The target is a bacterial protein annotated as containing a DUF5615 domain, and the sequence shown here may be one domain of a longer chain. The binder is a nanobody, a single antibody domain that contacts its target mainly through three loops, CDR1, CDR2 and CDR3.

Target sequence: MSFLADESCDFSVIHALRSVGYPVKAVAEIYPSLPDEMVLELAVAENRLLITEDKDFGEWVFAHQHAMMGVLLIRYPASMRASMVAAVIDLIEGHATELDSSFTVLEPGRARIRKKFKD

Starting design: QVQLVESGGGSVQAGGSLRLSCAASGVTSNIQFMGWFRQAPGKQREFVAAIFLRTGTTYYADSVKGRFTITRDNAKNTMYLQMDSLKPEDTAVYYCNALRLVSIDLTEAYWGQGTQVTVSS

This is the structural model for those sequences.
Amino acid sequence: MSFLADESCDFSVIHALRSVGYPVKAVAEIYPSLPDEMVLELAVAENRLLITEDKDFGEWVFAHQHAMMGVLLIRYPASMRASMVAAVIDLIEGHATELDSSFTVLEPGRARIRKKFKD
Amino acid sequence: QVQLVESGGGSVQAGGSLRLSCAASGVTSNIQFMGWFRQAPGKQREFVAAIFLRTGTTYYADSVKGRFTITRDNAKNTMYLQMDSLKPEDTAVYYCNALRLVSIDLTEAYWGQGTQVTVSS
């Protein structure tokens, strides 16, 4: 499973995922800015799960994406960054196959996984 | 390694046109997109336009939509930026860029040396 993190994604999430061995492409490390449509095109072209903390972008991507990629929307308060990072790792390691084509909202104490399409 | 060489920069009056070229050489397999960024003095480098090589889909910054057109000559590994209706605010060093997927873990961005575009009022 590989990931694309948009500019809104906290680097601590990216670092933690890489430390465990997951491929993560971070838009902010490649370009100073990139239009939202190009971020989506990169995720689709490389079959990466999009990680974002931007609710509006995450919902837009899920509404406009083709059936093949998942979205992980992280909704944590800024004061909870350490528990957020741990929760992201636990979610991905425990539910990888469920995330792959789903819109997932991760909040303190819960994850809501919703498939857009059935097979 | 990918090498990118820009050409076609220069000086032009406002309302004029220029065509930039970017020739790619070296290991050009698995390039995902090619594009143009620009940097004015004292500002950050900003996105201008890109073309995704597999689909041919093009993207433009809002500030250049309708005035700039990106195209690619697949046979020559050359990308072009047609710049019409140029404005003084288009004055910048223009950089060709290529994004190459080296492996699942590694993506490399390659940059040209830049070509100056100056638009005088």

Residues in both chains are numbered sequentially from the first one shown, not by an antibody numbering scheme.

The site on the target is mixed in character. Its helices contribute Ile30, Glu37, Met38, Glu41, Leu42, Ala45 and Glu46, its strands Ser2 and Lys25, and its loops Pro23, Tyr31, Pro32, Ser33, Leu34, Pro35 and Arg48. An oily patch around Tyr31, Met38 and Leu42 is thus bordered by acids on one side and by basic Lys25 and Arg48 on another.

In the starting design, binder Phe33 (CDR1) and Phe52 (CDR2) covered the oily patch, with Ala50 and Tyr59 of CDR2 also against target Met38. CDR3 reached Tyr31 through Asn97 and Leu99, and Lys25 through Thr107. Framework residues Phe37, Phe47 and Trp111 added further contacts.

Nothing here was measured: the structures are computed, and each change in binding reflects how a structure prediction model rated that variant's interface. Whether any of these designs binds in reality is unknown.

## Candidate 1: Ala50Leu + Tyr59Lys

With Ala50Leu + Tyr59Lys, both in CDR2, the candidate was predicted to bind far more weakly than the starting design, which stayed the current lead. Ala50 had rested on target Met38, and Tyr59 on Glu37 and Met38. The model could not place either replacement with confidence. Leucine's extra bulk at 50 may have crowded Met38, but the two mutations were not separated.

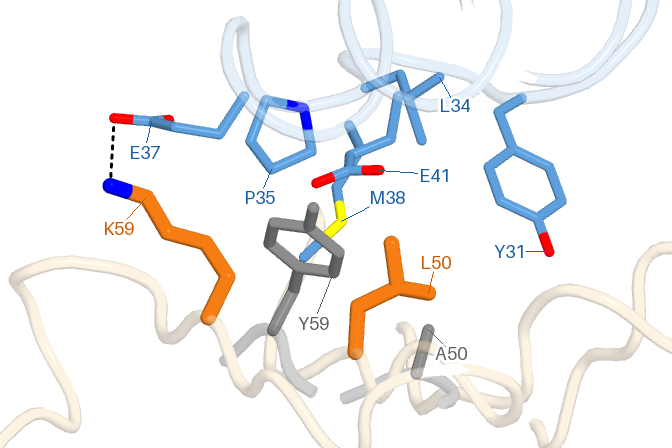
Tyr59Lys and Ala50Leu near target Tyr31, Leu34, Pro35, Glu37, Met38 and Glu41, with the old side chains in gray, the new ones in orange and the target's residues in blue. Only one of the repeated predictions is pictured each time, with dashes for its possible hydrogen bonds; some don't hold up in repeat predictions, and the text doesn't count them.

## Candidate 2: Tyr59Asn + Ile104Thr

Tyr59Asn in CDR2 + Ile104Thr in CDR3 left predicted binding about the same, and the starting design was kept as the current lead. Asn59 still lay against target Met38 but lost Glu37. Ile104 had packed against Ser2 and Pro23 and hydrogen-bonded to Arg48 through its backbone; Thr104 made only slight contact with Arg48. The contacts lost do not explain why so little changed.

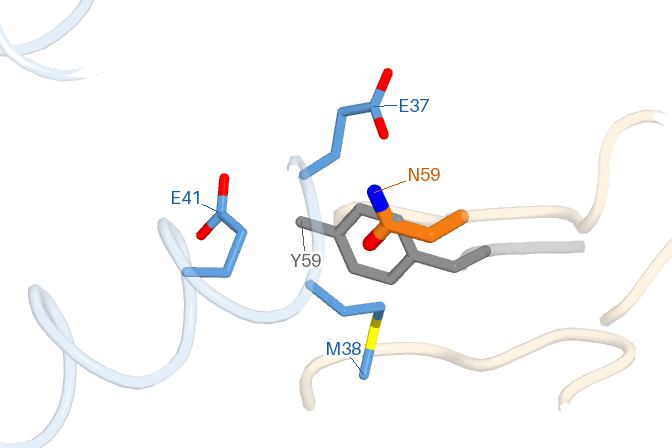
Tyr59Asn near target Glu37, Met38 and Glu41.

## Candidate 3: Leu99Thr

Leu99Thr, a single mutation in CDR3, was predicted to bind far more weakly, so the current lead was unchanged. Leu99 had nestled against target Tyr31 and Leu42, while Thr99 had no reliable placement in the model. Threonine is smaller and less oily than leucine, so it probably had less to offer these two residues.

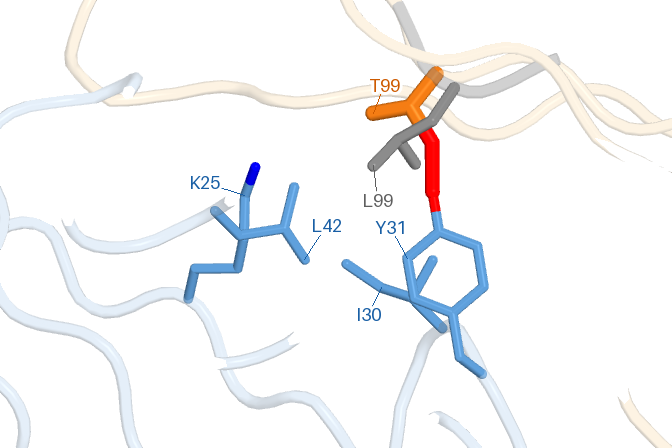
Leu99Thr near target Lys25, Ile30, Tyr31 and Leu42.

## Candidate 4: Phe52Pro + Tyr59Phe

The CDR2 pair Phe52Pro + Tyr59Phe was predicted to bind more weakly, and the current lead stood. Phe52 had covered target Met38, Glu41 and Leu42, and Tyr59 had touched Glu37 and Met38. Neither new side chain was positioned confidently. Proline has no aromatic ring to cover the oily patch, a likely cost, though the share due to Tyr59Phe is unknown.

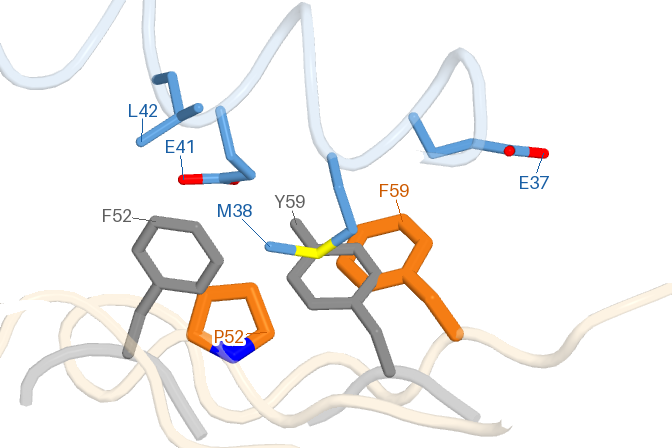
Tyr59Phe and Phe52Pro near target Glu37, Met38, Glu41 and Leu42.

## Candidate 5: Thr55Asn + Tyr59Asp

Thr55Asn + Tyr59Asp, again in CDR2, was predicted to bind far more weakly than the current lead, which was retained. Thr55 had made only marginal contact with target Glu41, whereas Tyr59 had lain against Glu37 and Met38. The model gave no trustworthy position for either replacement. An aspartate at 59 would bring negative charge towards Glu37 and Glu41, and repulsion is a plausible reason for the loss.

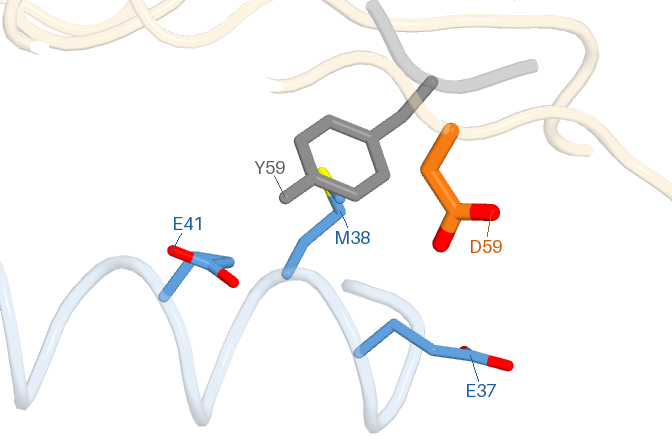
Tyr59Asp near target Glu37, Met38 and Glu41.

## Candidate 6: Ala50Phe + Ala109Phe

Ala50Phe in CDR2 + Ala109Phe in CDR3 was predicted to bind more weakly, leaving the current lead in place. Ala50 had sat on target Met38, and Ala109 had only grazed Ile30. Where the two new rings would go was uncertain. Both alanines are small, and phenylalanine may simply have been too large for one or both positions.

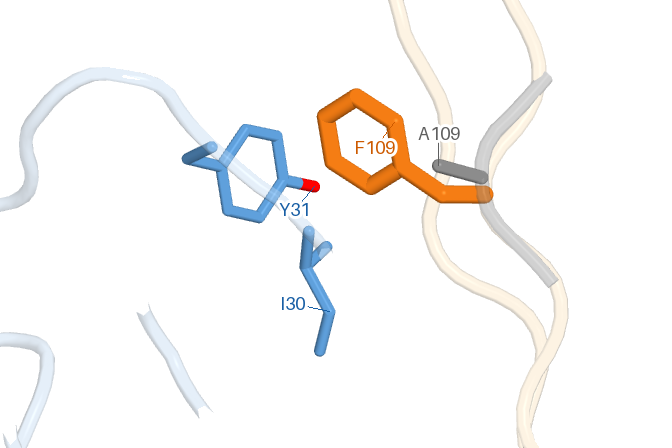
Ala109Phe near target Ile30 and Tyr31, with the variant laid onto the earlier design's pose.

## Candidate 7: Phe52Lys + Tyr59Met

For Phe52Lys + Tyr59Met in CDR2, the model predicted far weaker binding, and the current lead did not change. The original pair had shared target Met38, with Phe52 also reaching Glu41 and Leu42 and Tyr59 reaching Glu37. Neither substitute settled into a dependable pose. Lysine would put a charge, and no ring, beside Met38 and Leu42, which probably hurt; Tyr59Met may have contributed too.

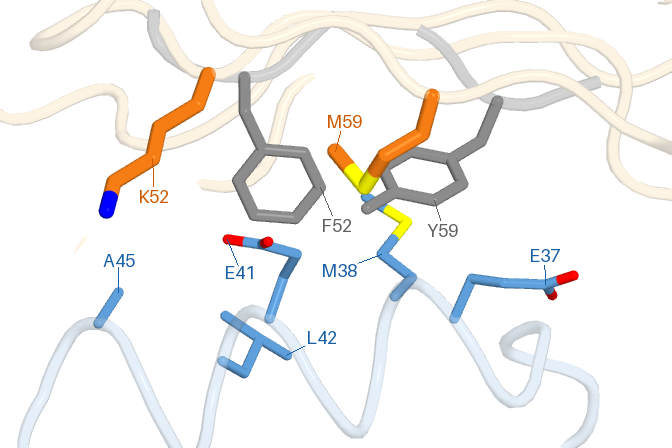
Tyr59Met and Phe52Lys near target Glu37, Met38, Glu41, Leu42 and Ala45.

## Candidate 8: Ala50Lys + Tyr59Leu

Ala50Lys + Tyr59Leu, also in CDR2, was predicted to bind far more weakly, so the starting design was still the current lead. The contact of Ala50 with target Met38 and those of Tyr59 with Glu37 and Met38 had no confident counterparts in the variant. Lysine is much longer than alanine and carries a charge, a poor match for Met38 by inference. The effect of Tyr59Leu cannot be told apart.

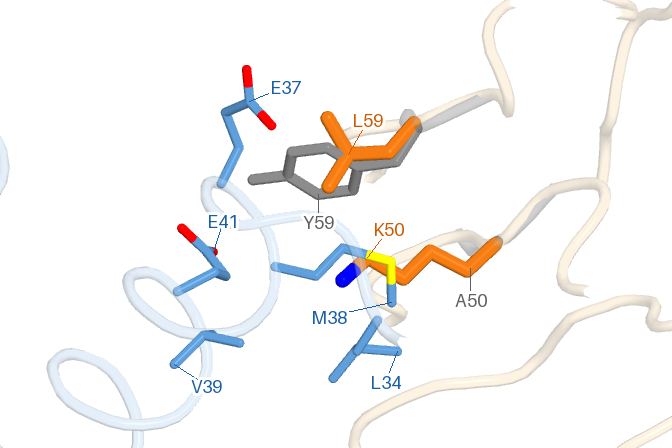
Tyr59Leu and Ala50Lys near target Leu34, Glu37, Met38, Val39 and Glu41, with the variant laid onto the earlier design's pose.

## Candidate 9: Thr107Ser

Thr107Ser, a lone mutation in CDR3, was predicted to bind far more tightly than the starting design and became the current lead. Ser107 kept the hydrogen bond and the close contact with target Lys25 that Thr107 had made. Elsewhere, Tyr59 now also lay against Glu41, and Ala109 against Tyr31. Serine is one methyl group smaller, which may have eased the fit, but the contacts at 107 do not themselves account for so large a gain.

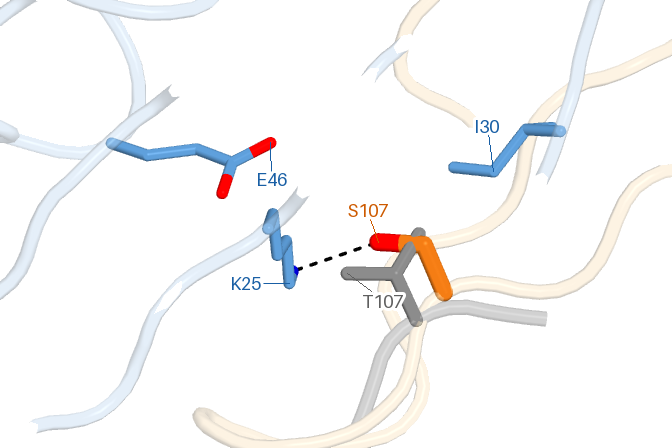
Thr107Ser near target Lys25, Ile30 and Glu46.

## Candidate 10: Phe33Leu + Ser107Asp

Combining Phe33Leu in CDR1 with Ser107Asp in CDR3 was predicted to give weaker binding than the current lead, which therefore carried on. Asp107 formed a salt bridge with target Lys25 in place of serine's hydrogen bond, but also brought like charge near Glu46. Leu33 only skimmed Tyr31, Met38 and Leu42, where Phe33 had packed firmly. Ala109 lost Tyr31, while Phe37 gained Pro32. The missing ring at 33 is a likely cost, though the pair was not separated.

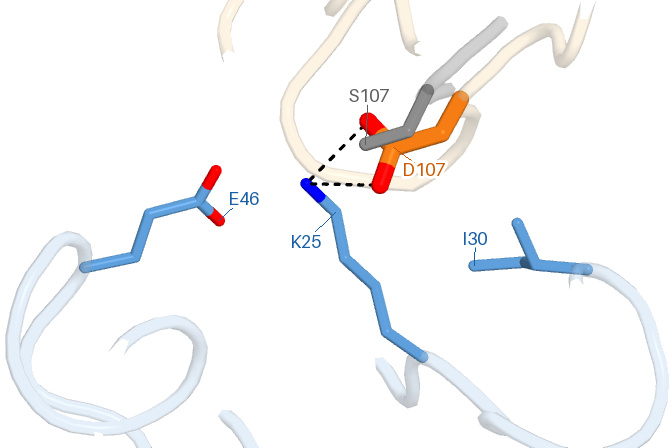
Ser107Asp near target Lys25, Ile30 and Glu46.

## Candidate 11: Phe52Leu

Phe52Leu in CDR2, tried alone, was predicted to bind far more weakly, and the current lead remained. Leu52 held on to target Glu41 but gave up Met38 and Leu42. The hydrogen bond from Thr55 to Glu41, present in the current lead, also vanished, while Asp105 gained contact with Pro23. Leucine is oily but smaller than phenylalanine and lacks its ring, so it probably covered the patch less well.

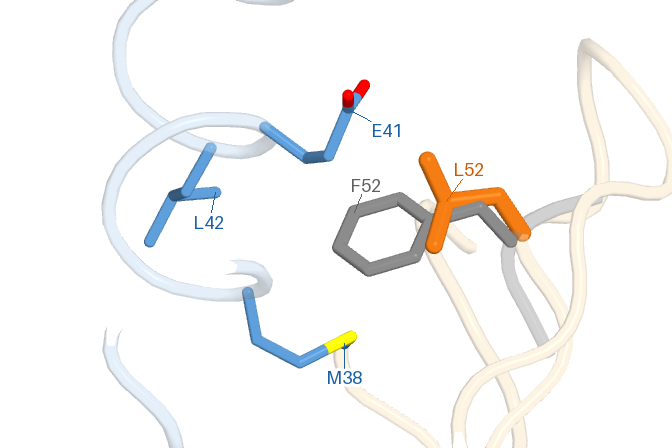
Phe52Leu near target Met38, Glu41 and Leu42.

## Candidate 12: Ile104Met + Ser107Arg

Two CDR3 mutations, Ile104Met + Ser107Arg, were predicted to bind far more weakly, and the current lead was kept. Ile104 had touched target Pro23 and hydrogen-bonded to Arg48 through its backbone, while Ser107 had held Lys25. The model was unsure where either new side chain belonged. Arginine at 107 would face Lys25 with like charge, a plausible source of repulsion, although Ile104Met may also have mattered.

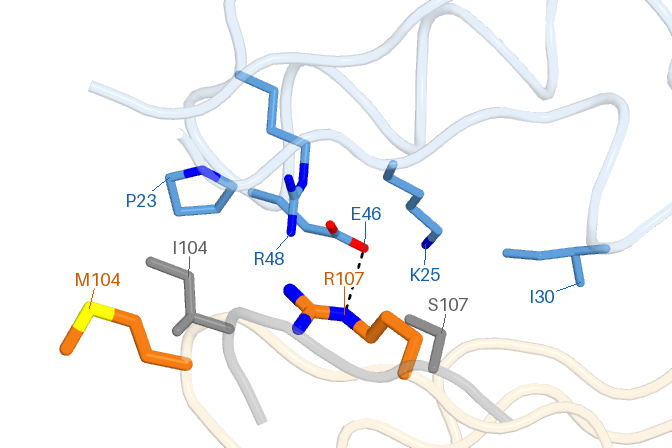
Ser107Arg and Ile104Met near target Pro23, Lys25, Ile30, Glu46 and Arg48.

## Candidate 13: Asn97Val

Asn97Val in CDR3 was predicted to bind far more weakly, so the current lead held its place. Asn97 had both packed against target Tyr31 and hydrogen-bonded to it; Val97 kept no lasting contact with the target. Framework residue Phe37 lost Tyr31 as well. Valine's side chain cannot form hydrogen bonds, which may explain part of the loss.

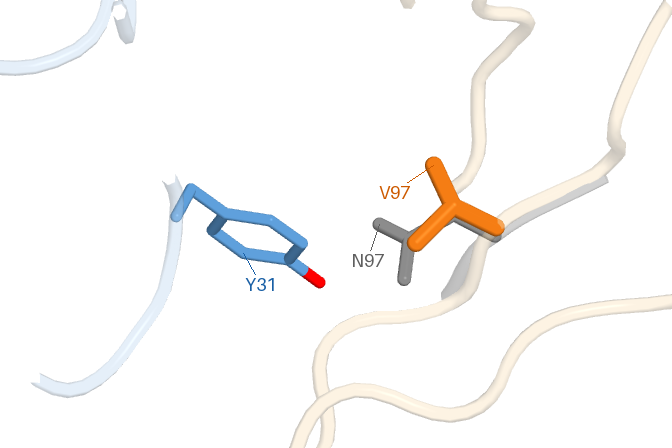
Asn97Val near target Tyr31.

## Candidate 14: Phe33Arg

Phe33Arg in CDR1 was predicted to bind far more weakly than the current lead, which stayed as it was. Phe33 had filled the space against target Tyr31, Met38 and Leu42, but no firm position emerged for Arg33. Swapping an oily ring for a charged chain probably suits this patch badly.

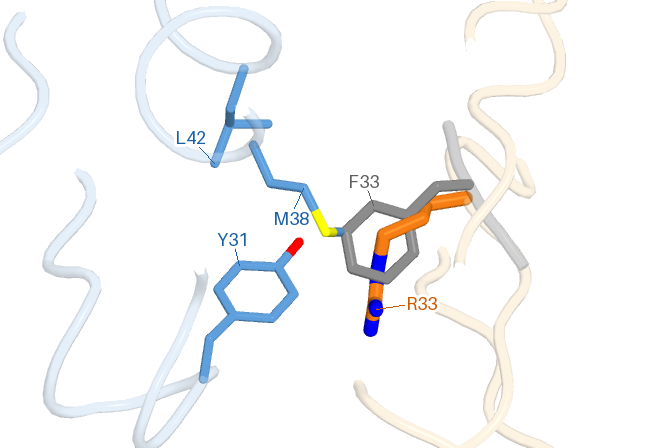
Phe33Arg near target Tyr31, Met38 and Leu42.

## Candidate 15: Phe52Ile + Tyr59Lys

Phe52Ile + Tyr59Lys, both in CDR2, was predicted to bind far more weakly, with no change of current lead. In that lead, Phe52 covered target Met38, Glu41 and Leu42, and Tyr59 packed against Glu37, Met38 and Glu41 and hydrogen-bonded to Glu41. Neither replacement was modelled with confidence. Isoleucine is oily but has no aromatic ring, a likely weakness here, and the part played by Tyr59Lys is unresolved.

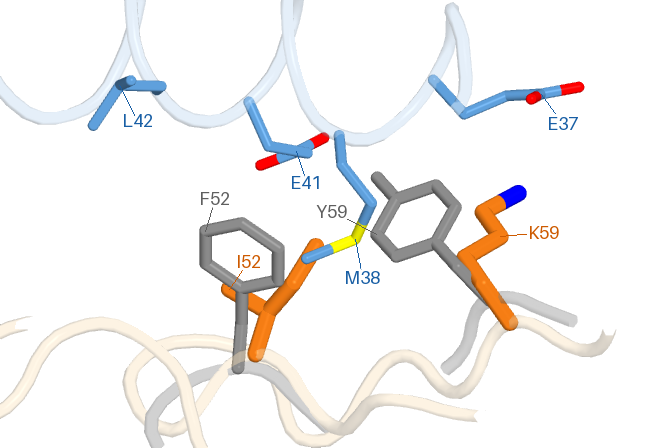
Tyr59Lys and Phe52Ile near target Glu37, Met38, Glu41 and Leu42.

## Candidate 16: Phe33Leu + Leu106Gln

Phe33Leu in CDR1 + Leu106Gln in CDR3 was predicted to bind far more weakly, and the current lead was again retained. Leu33 made only faint contact with target Tyr31, Met38 and Leu42. At 106, a marginal touch on Lys25 became an equally marginal one on Arg48. Phe37 gained Pro32, but Ala109 lost Tyr31. The smaller, ringless side chain at 33 is the likelier cause, though not an isolated one.

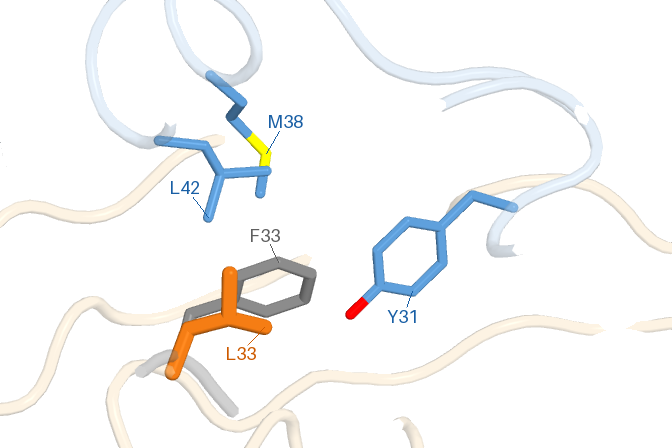
Phe33Leu near target Tyr31, Met38 and Leu42.

## Candidate 17: Thr55Ser + Leu99Asp

Thr55Ser in CDR2 + Leu99Asp in CDR3 was predicted to bind more tightly and took over as the current lead. Ser55 kept the hydrogen bond to target Glu41. Leu99 had packed against Ile30, Tyr31 and Leu42; Asp99 kept Tyr31, added a hydrogen bond to it and formed a salt bridge with Lys25, despite lying near like-charged Glu46. Phe47 gained Ser33 and Leu34, and Leu101 gained Glu46, while Gln32 lost its hydrogen bond to Glu46 and Asn97 its contacts with Tyr31. The new charge pairing probably helped repay the lost oily contact, which Thr99 could not do, but the two mutations were tested only together.

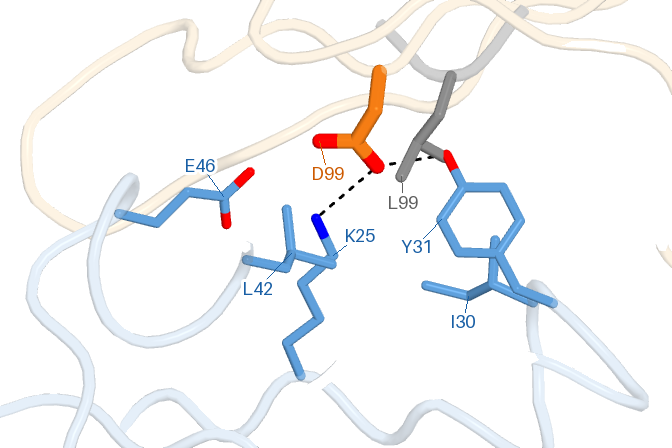
Leu99Asp near target Lys25, Ile30, Tyr31, Leu42 and Glu46.

## Candidate 18: Gln32Ile + Thr57Ser

Gln32Ile in CDR1 + Thr57Ser in CDR2 was predicted to bind more tightly, and it replaced the previous design as the current lead. Ile32 lay against target Glu46, as Gln32 had. Thr57 had only brushed Glu41, whereas Ser57 hydrogen-bonded to it. That added polar contact is the clearest visible gain and may underlie the improvement, but the separate effect of Gln32Ile is unknown.

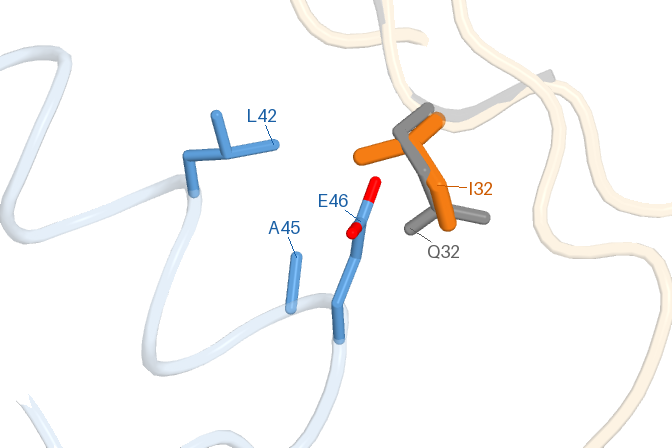
Gln32Ile near target Leu42, Ala45 and Glu46.

## Candidate 19: Thr28Ile

Thr28Ile in CDR1 left predicted binding about the same, so the current lead was not replaced. Neither Thr28 nor Ile28 made any lasting contact with the target. A position this detached from the interface would be expected to have little influence on it.

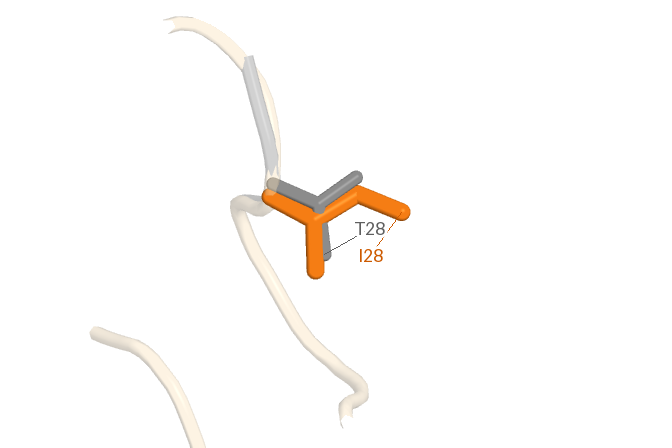
Thr28Ile, with no target residue close enough to be drawn.

## The final design and what this target wants

The best design overall was the one from candidate 18, which carries Gln32Ile, Thr55Ser, Thr57Ser, Leu99Asp and Thr107Ser. It is predicted to bind far more tightly than the starting design, and its modelled interface is confident.

Final design: QVQLVESGGGSVQAGGSLRLSCAASGVTSNIIFMGWFRQAPGKQREFVAAIFLRSGSTYYADSVKGRFTITRDNAKNTMYLQMDSLKPEDTAVYYCNADRLVSIDLSEAYWGQGTQVTVSS

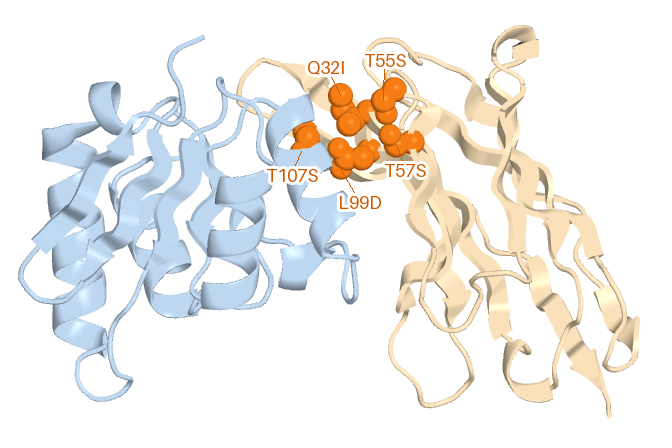
The whole final complex, with the target in pale blue, the binder in pale orange and the side chains that differ from the start as orange spheres.

The predictions favor a binder that keeps aromatic rings on the oily patch. Phe52 has the firmest support: leucine alone was far worse there, and proline, lysine and isoleucine all failed in pairs. Phe33 is similar, with arginine alone far worse and leucine unsuccessful in two pairs. Framework Phe37, Phe47 and Trp111 also touch the target in the final model, but were never varied.

Around these rings, size and polarity matter. Ala50, against target Met38, is best left small, since leucine, phenylalanine and lysine all appeared in weaker candidates, though never alone. Tyr59 reaches Glu37, Met38 and Glu41 and is the safest choice at its position. Asparagine was tolerated alongside Ile104Thr, but lysine, phenylalanine, aspartate, methionine and leucine all came in losing pairs. Serines at 55 and 57 both hydrogen-bond to Glu41 in the final model, although their separate worth is untested.

Near Lys25, the predictions favor a small hydroxyl side chain at 107, where serine clearly outdid threonine and, in the final model, hydrogen-bonds to both Lys25 and Arg48. Arginine there is best avoided, and aspartate has no support so far; both were tested only in pairs. At 99, aspartate can pair with Lys25, while threonine was far worse than leucine. Valine at 97 was far worse in an earlier lead, even though Asn97 no longer contacts Tyr31 in the final model, so asparagine remains the cautious choice. Isoleucine at 32 is acceptable beside Glu46, and position 28 offers little leverage.